Scientist: A proline in one of the target's helices sits amid the binding site, flanked by an isoleucine and a loop histidine. The target is a thioredoxin domain-containing protein from Gammaproteobacteria: MTQQAKVGQPLPNVTVKTLDNQTVQLGQQDSANWQLVVVYRGLHCPICKTYLSQIEEMKSEFDEMNVDVLAISTDPEVKAKKFRDDNGLSMTIGYDLSISDARALGLFISDPLSSAETDQPFAEPGTYLIRPDRKLHIMDVSNAPFSRPDLKMLKSGIAFVQKKDYPIRGES

The starting design is a 64-residue minibinder: SKEDRMYEEMYRDVFKYYGFTKEYEKFKKMNLDERMAYAREVMKDNIAALDEIMMLLYMHKASQ

Computed backbone of the complex, before any changes:
Amino acid sequence: MTQQAKVGQPLPNVTVKTLDNQTVQLGQQDSANWQLVVVYRGLHCPICKTYLSQIEEMKSEFDEMNVDVLAISTDPEVKAKKFRDDNGLSMTIGYDLSISDARALGLFISDPLSSAETDQPFAEPGTYLIRPDRKLHIMDVSNAPFSRPDLKMLKSGIAFVQKKDYPIRGES
Amino acid sequence: SKEDRMYEEMYRDVFKYYGFTKEYEKFKKMNLDERMAYAREVMKDNIAALDEIMMLLYMHKASQ
């Protein structure tokens, strides 16, 4: 059995290509920074577009908190580029997340309802906060496009974790 | 409201994604109940589009 992501441990070794022509490993951000990884369903997901646009509105606040934002999906490059361009996103966007890597991250996988929706299986939503020491601090996954962390609450929670050294919970 | 604007953006994105941009011009002028009937008519042959728009319409109505 492939080991799934667990809080208190480094993420599984998952790499993606970015629209900035880089290959990045999740959780390998600058050692001074936290990383917020947001897995979205794909270009076919209107709720995802709204959610990432809300994150974009908060991006300067995340930058001030030393939290790097990375949005990823199983979409190919052309769809990820359209997702970015349609929504004016400035955060780093990774594409071609494999289904096996999505499963290692603990994500739910869906088949398209039809070829009109999209043309391949995709990951349902996930949110991961990785600490500067590379341990996973927060993990939130769901099997529905409308089930995601409230962003204002998440941002304030991350600030609290950073300021008070709130411990990693859920390790048992 | 901000919530209403959020839903309006999602409606537009669905119509654009599934190739119903022309139909969106009429849809955007309707109230929620009219939108449900209209979507069922114009998207009857695209189950994915219809499922997506109906989900958003039900969620939007429930949020009122």
């Amino acid at each position: 059995m492939t080991q799934q992501a667990k809080v208190g441990q480094p993420l599984p070794n998952v790499t993606v290509k970015t629209l900035d022509n880089q290959t990045v490993q999740l959780g390998q951000q600058d050692s001074a920074n936290w990383q917020l990884v947001v897995v979205y369903r794909g270009l076919h997901c209107p709720i995802c577009k709204t959610y990432l646009s809300q994150i974009e509105e908060m991006k300067s606040e995340f930058d001030e908190m030393n939290v790097d934002v990375l949005a990823i999906s199983t979409d190919p490059e052309v769809k990820a580029k359209k997702f970015r361009d349609d929504n004016g996103l400035s955060m780093t966007i990774g594409y071609d997340l494999s289904i096996s890597d999505a499963r290692a991250l603990g994500l739910f996988i869906s088949d398209p309802l039809s070829s009109a929706e999209t043309d391949q299986p995709f990951a349902e939503p996930g949110t991961y906060l990785i600490r500067p020491d590379r341990k996973l601090h927060i993990m939130d996954v769901s099997n529905a496009p409308f089930s995601r962390p409230d962003l204002k609450m998440l941002k304030s929670g991350i600030a609290f974790v950073q300021k008070k050294d709130y411990p990693i919970r859920g390790e048992s | 409201s901000k919530e209403d604007r959020m839903y309006e953006e999602m409606y537009r994105d669905v119509f654009k994604y599934y190739g119903f941009t022309k139909e969106y011009e009429k849809f955007k002028k309707m109230n929620l109940d009219e939108r449900m009937a209209y979507a069922r008519e114009v998207m009857k042959d695209n189950i994915a589009a219809l499922d997506e728009i109906m989900m958003l319409l039900y969620m939007h109505k429930a949020s009122q």

How do they meet?

Colleague: The binder's first and fourth helices cover that proline, P46, and its neighbours, and reach the target's loops at E117 and F146. All the structures and outcomes here are model predictions, untested by experiment. Each design is compared with the parent sequence, the best one up to that point.

Scientist: Is binding gained or reduced with D45G and N46D?

Colleague: Gained, by prediction, so both are carried forward. They lie in a binder loop, where position 45 has no lasting target contact before or after. N46 grazes the target's A116, and D46 grazes S114 too. Glycine may let the loop turn more easily, but neither substitution can be credited separately.

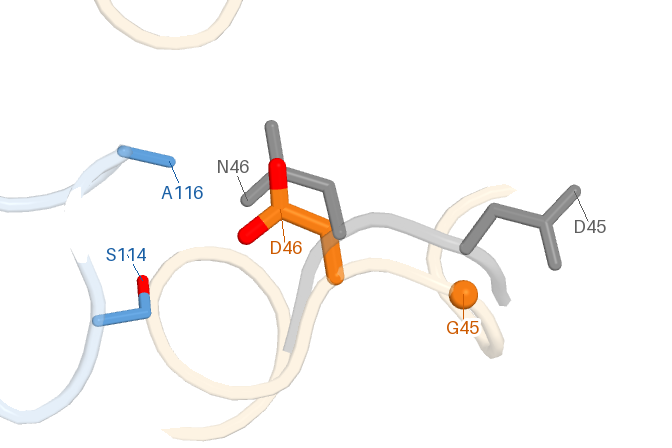
N46D and D45G near target S114 and A116, with old side chains gray, new ones orange and target residues blue. These views use one predicted model apiece and draw its polar contacts as dashes; the description keeps to bonds found in a majority of the models.

Scientist: Gain, loss or no change from Y18L with E52R?

Colleague: A large predicted loss. In the parent sequence, Y18 on the first helix lies against the target's A116 and E117, while E52 on the fourth rests on target P46, near the like charge of E117. Arginine might seem a good partner for E117, but this design has no reliable bound arrangement, and either substitution could be responsible.

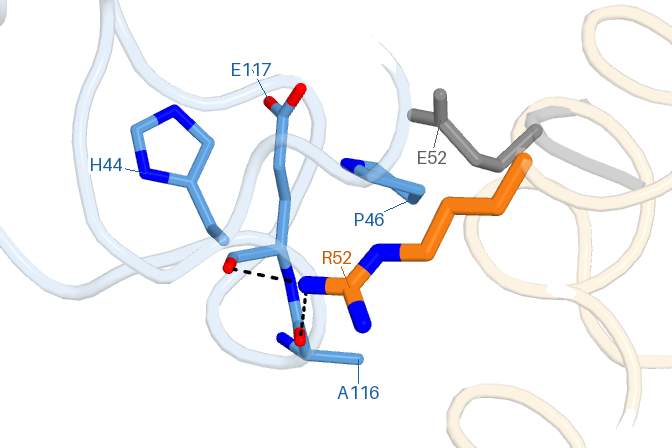
E52R with target H44, P46, A116 and E117.

Scientist: Good or bad for binding: D13K with D46N?

Colleague: Very bad, the predictions say. The binder's D13, on the first helix, lightly touches target P46 and K49, and its D46 skims the S114 loop. The variant cannot be placed with confidence. Lysine may be repelled by K49, though restoring the loop's asparagine could also contribute.

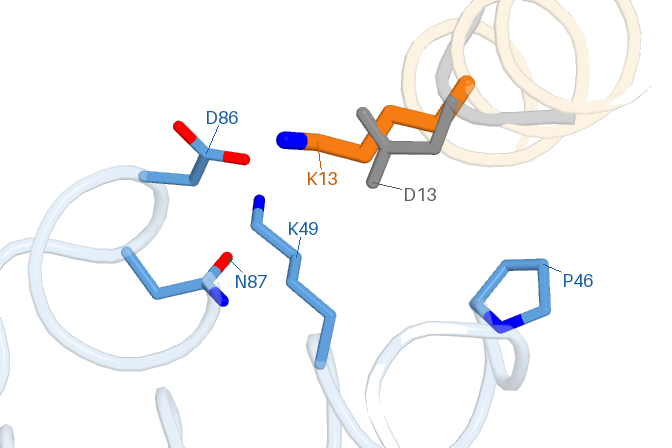
D13K with target P46, K49, D86 and N87.

Scientist: How does L56Y change affinity for the target?

Colleague: It is expected to lower it sharply. L56, on the fourth helix, sits against the target's I47. Tyrosine adds contact with target P46 and a hydrogen bond to the I47 backbone, but the binder's V14 comes off P46, and its K16 moves away from target K82. The bulkier ring may shift the first helix, costing more than the new bond supplies.

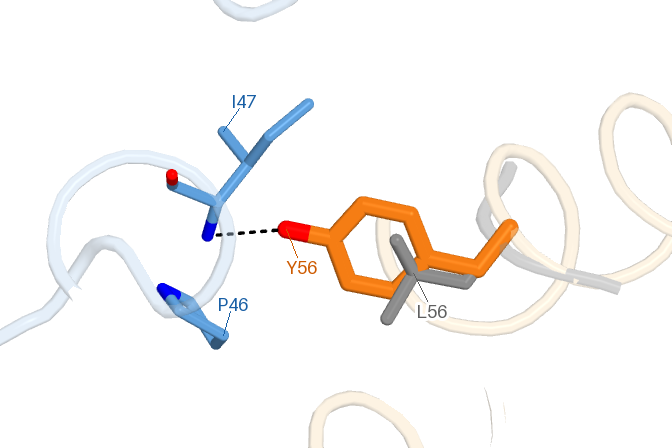
L56Y beside target P46 and I47.

Scientist: Does the Y17G, E52Q variant bind more tightly than the parent sequence?

Colleague: No; predicted binding is much weaker. The binder's Y17 lies against target L43, H44 and E117 and hydrogen-bonds to the E117 backbone. Glycine removes that whole side chain and tends to loosen helices, while glutamine neutralizes position 52. With no dependable model of the complex, I suspect the missing ring, but the two effects aren't separated.

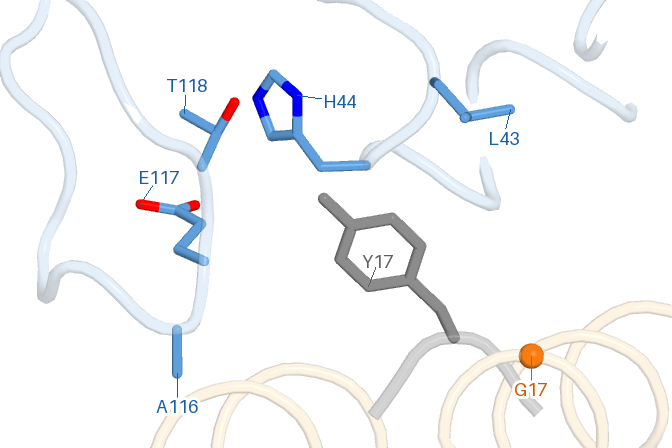
Y17G with target L43, H44, A116, E117 and T118.

Scientist: How would you describe the impact of M55F on binding?

Colleague: Strongly negative, according to the model. M55, on the fourth helix, nestles against the target's P145 and F146, whereas phenylalanine leaves the binder's position uncertain. Both residues are hydrophobic, so shape is the likely issue: methionine can bend to fit where a rigid ring cannot.

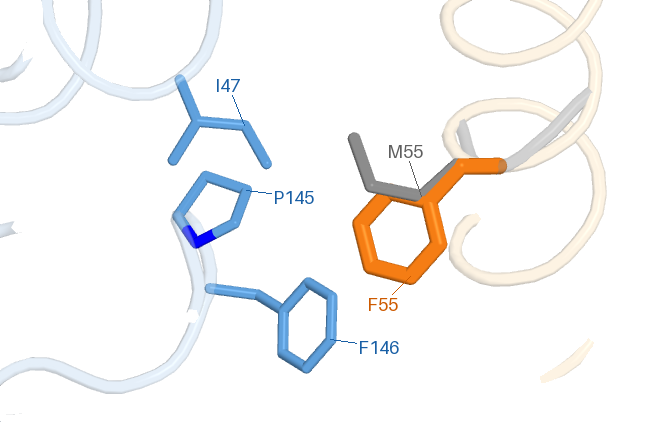
M55F laid onto the parent sequence's pose, with target I47, P145 and F146.

Scientist: Is binding gained or reduced with K16P?

Colleague: Greatly reduced, by prediction. The binder's K16 is near the target's K82, another positive charge, and proline keeps no regular target contact. Any relief from repulsion is probably outweighed by disturbing the first helix, since proline lacks a backbone amide hydrogen and here directly precedes Y17 and Y18.

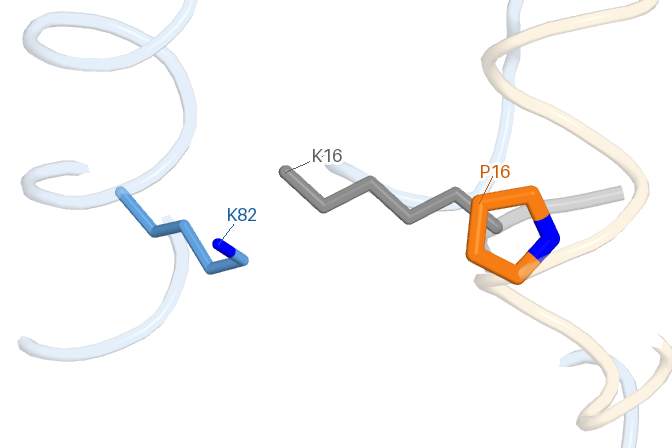
K16P and target K82.

Scientist: Gain, loss or no change from K2I?

Colleague: A predicted loss. K2, at the start of the first helix, only brushes the target's E57, and isoleucine has no persistent contact. A weak charge attraction may be lost, but so marginal a contact explains little.

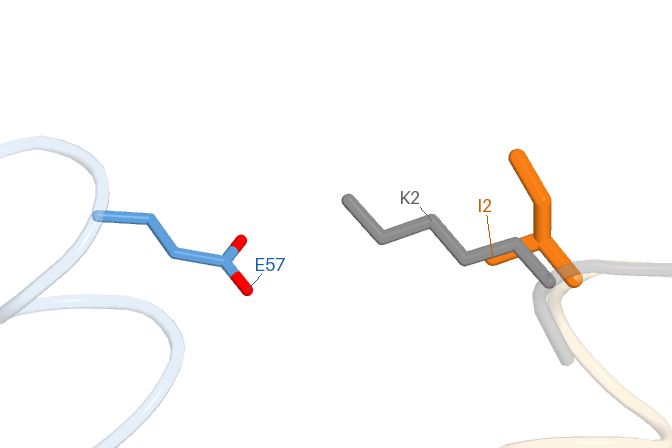
K2I and target E57.

Scientist: Good or bad for binding: E52D with L56F?

Colleague: Bad, in the model. The shorter D52 keeps its negative charge and only grazes target H44 and P46. F56 reaches target P46 as well as I47, and the binder's own I47 and A48 now meet target L113. Those additions may not repay the looser fit at 52, or the ring may crowd the site as tyrosine seems to.

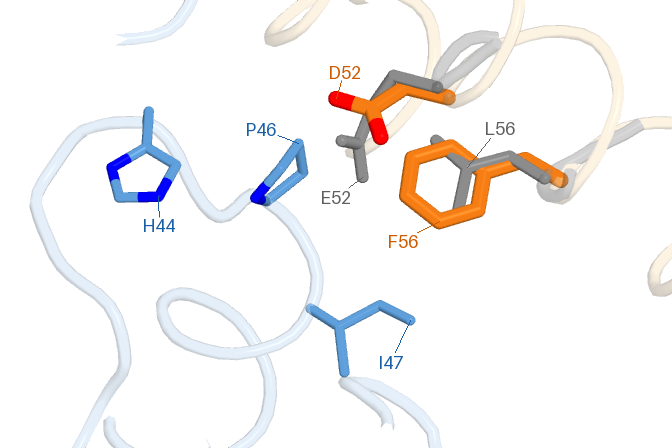
L56F and E52D with target H44, P46 and I47.

Scientist: How do Y18E and E52K change affinity?

Colleague: They are predicted to lower it greatly, and no convincing complex emerges. Glutamate replaces the binder's ring beside target E117 with a like charge, and lysine puts a positive charge where E52 meets the nonpolar target P46. Either could hurt; as with arginine, position 52 changes together with 18.

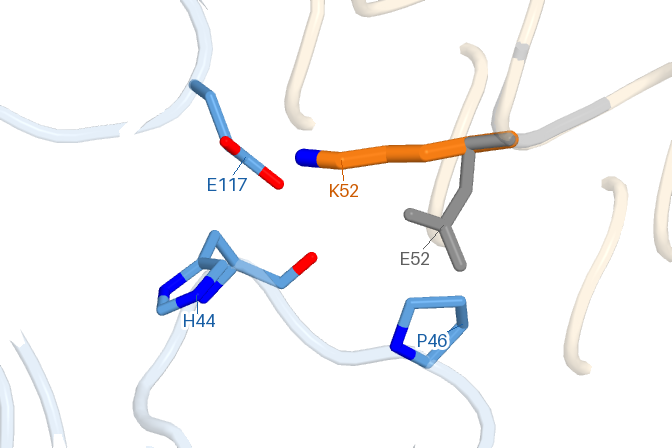
E52K laid onto the parent sequence's pose, with target H44, P46 and E117.

Scientist: Does the M6N, Y17V variant bind more tightly than the parent sequence?

Colleague: No; computed binding is far weaker, with no trustworthy placement. M6, on the first helix, ordinarily leans on the target's T50, and asparagine is shorter and polar. Valine probably cannot span target L43, H44 and E117 as Y17 does, and it has no hydroxyl. The blame could lie with either.

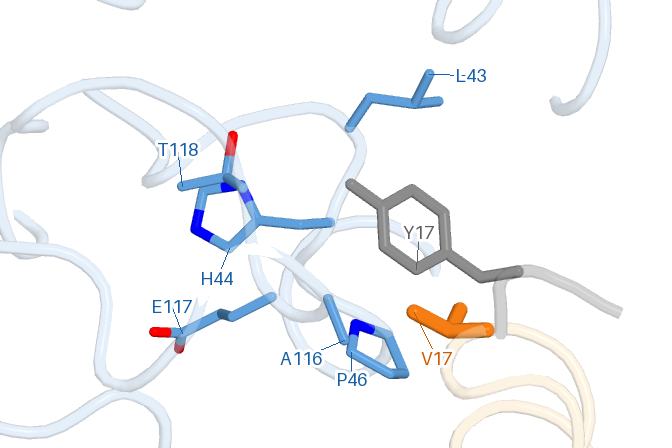
Y17V with target L43, H44, P46, A116, E117 and T118.

Scientist: How would you describe the impact of M6L with Y17F?

Colleague: Negative, most likely, though the predicted drop is smaller. L6 still meets target T50, F17 keeps the packing on target L43, H44 and E117, and the binder's M55 gains contact with target I47. The hydrogen bond to the E117 backbone disappears. That suggests both ring and hydroxyl matter at 17, although leucine may play a part.

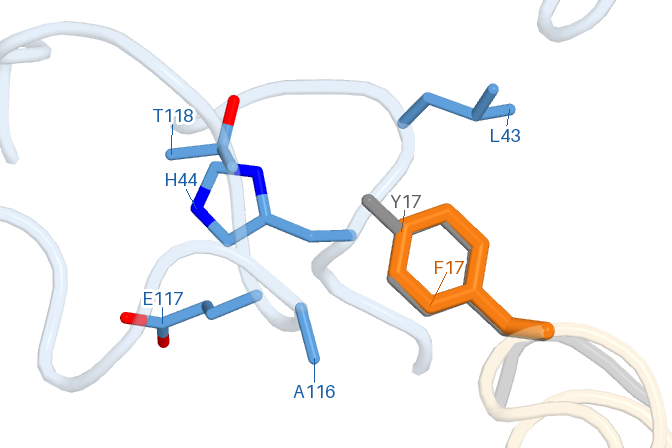
Y17F with target L43, H44, A116, E117 and T118.

Scientist: Is binding gained or reduced with D13I and A48N?

Colleague: Much reduced, as modelled, and the binder finds no clear position. Isoleucine removes the negative charge near the target's K49. A48, on the fourth helix, fits against target E117, where asparagine may be too large. Both explanations are plausible, and neither is isolated.

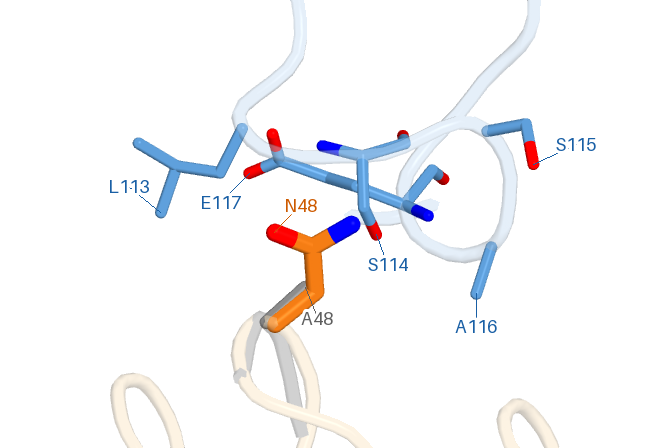
A48N laid onto the parent sequence's pose, with target L113, S114, S115, A116 and E117.

Scientist: Gain, loss or no change from E52M?

Colleague: A predicted gain, and M52 joins G45 and D46 in the parent sequence. Methionine keeps the contact with target P46 without bringing a negative charge near E117. The binder's D46 also gains a hydrogen bond to target S114, and its I47 settles against target L113. A flexible, nonpolar chain probably suits the proline ring. The charged and polar replacements at 52 all come with other substitutions, so their individual effects remain unknown.

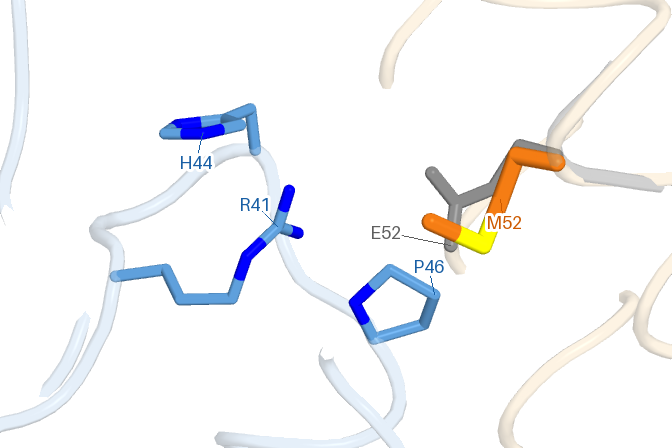
E52M with target R41, H44 and P46.

Scientist: Good or bad for binding: Y18G with A48L?

Colleague: Very bad, by prediction, with no credible bound structure. The binder's Y18 and A48 both touch target E117. Glycine strips away the packing at one position, while leucine may overfill the space at the other; their shares can't be told apart.

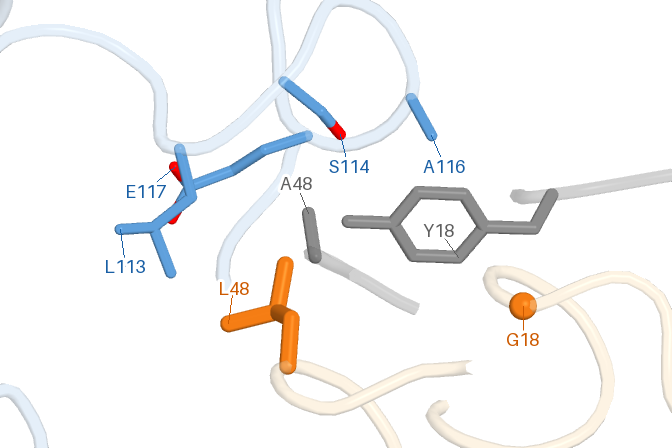
A48L and Y18G with target L113, S114, A116 and E117.

Scientist: How does Y18K alone change affinity?

Colleague: It is expected to lower it steeply. Lysine could in principle pair with the target's E117, yet the binder's placement becomes unreliable. This single substitution suggests that the broad tyrosine surface against target A116 and E117 is worth more than an opposite charge.

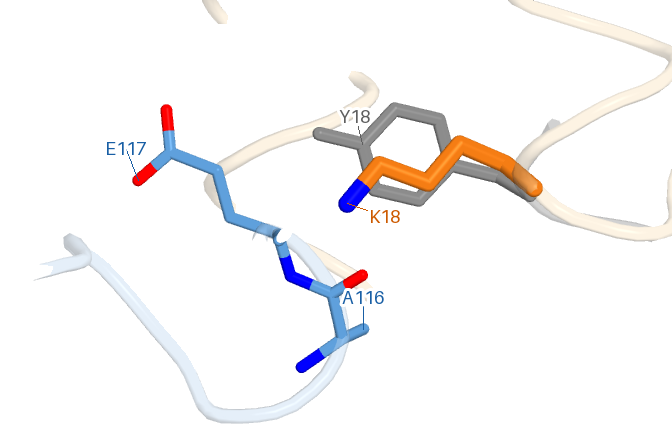
Y18K laid onto the parent sequence's pose, with target A116 and E117.

Scientist: Does the Y18N variant bind more tightly than the parent sequence?

Colleague: No; predicted binding is far weaker, again without a well-defined complex. Asparagine can form hydrogen bonds but is probably too small to cover target A116 and E117. That fits the designs with leucine, glutamate, glycine and lysine at 18, all of which lack the ring.

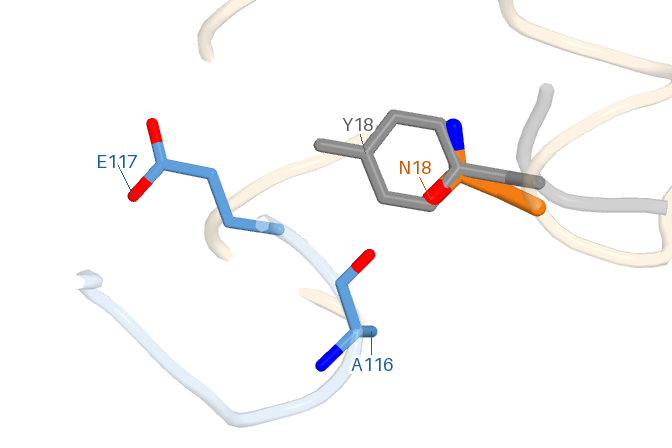
Y18N beside target A116 and E117.

Scientist: How would you describe the impact of V14M with D51F?

Colleague: Strongly negative in the predictions. The binder's V14, on the first helix, rests on target P46, while D51, on the fourth, just reaches target L113. Both replacements are larger and might crowd the interface, but with no dependable structure, the cause stays open.

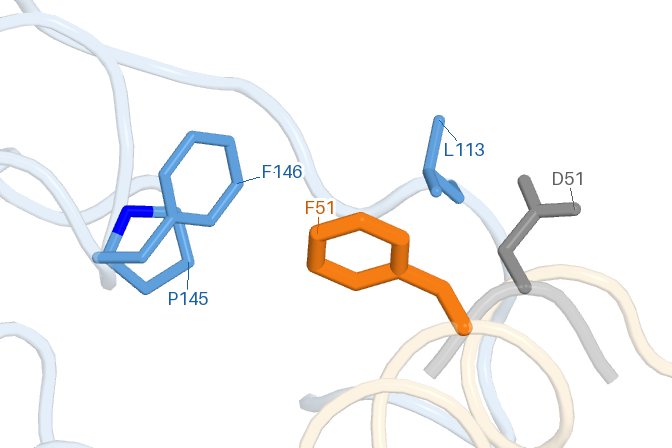
D51F with target L113, P145 and F146.

Scientist: Which design is best overall?

Colleague: The one carrying D45G, N46D and E52M. It is predicted to bind far better than the starting design, with a confidently modelled interface: SKEDRMYEEMYRDVFKYYGFTKEYEKFKKMNLDERMAYAREVMKGDIAALDMIMMLLYMHKASQ

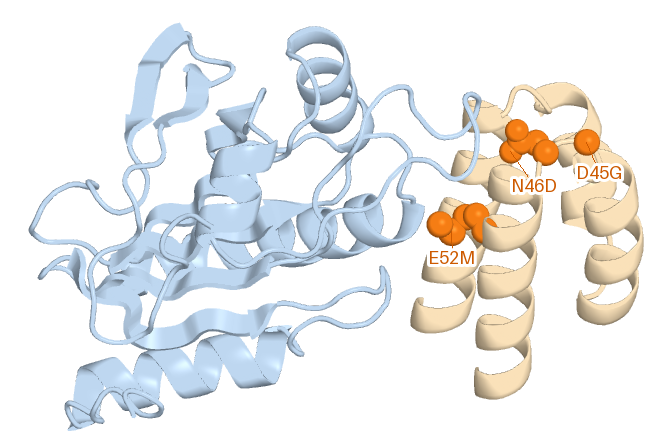
The whole final complex, with the target pale blue, the binder pale orange and side chains that differ from the start as orange spheres.

Scientist: So what does this target want from a binder?

Colleague: The predictions favor nonpolar cover for the target's P46 and I47, supplied by the binder's M10, V14, M52 and L56, with flexible M55 and M59 against target F146 and M6 against T50. They favor tyrosines at binder positions 17 and 18 along the target's E117 loop, with Y17 bonding to its backbone. The best design also keeps a small A48 against that loop, and follows G45 with D46, which hydrogen-bonds to target S114. Its D13 forms a salt bridge with target K49, and it retains K2.

The predictions argue against losing either tyrosine, putting aromatic rings at 55 or 56, or placing proline at 16 in the first helix. At 52, near the target's E117, they favor methionine over an acidic side chain.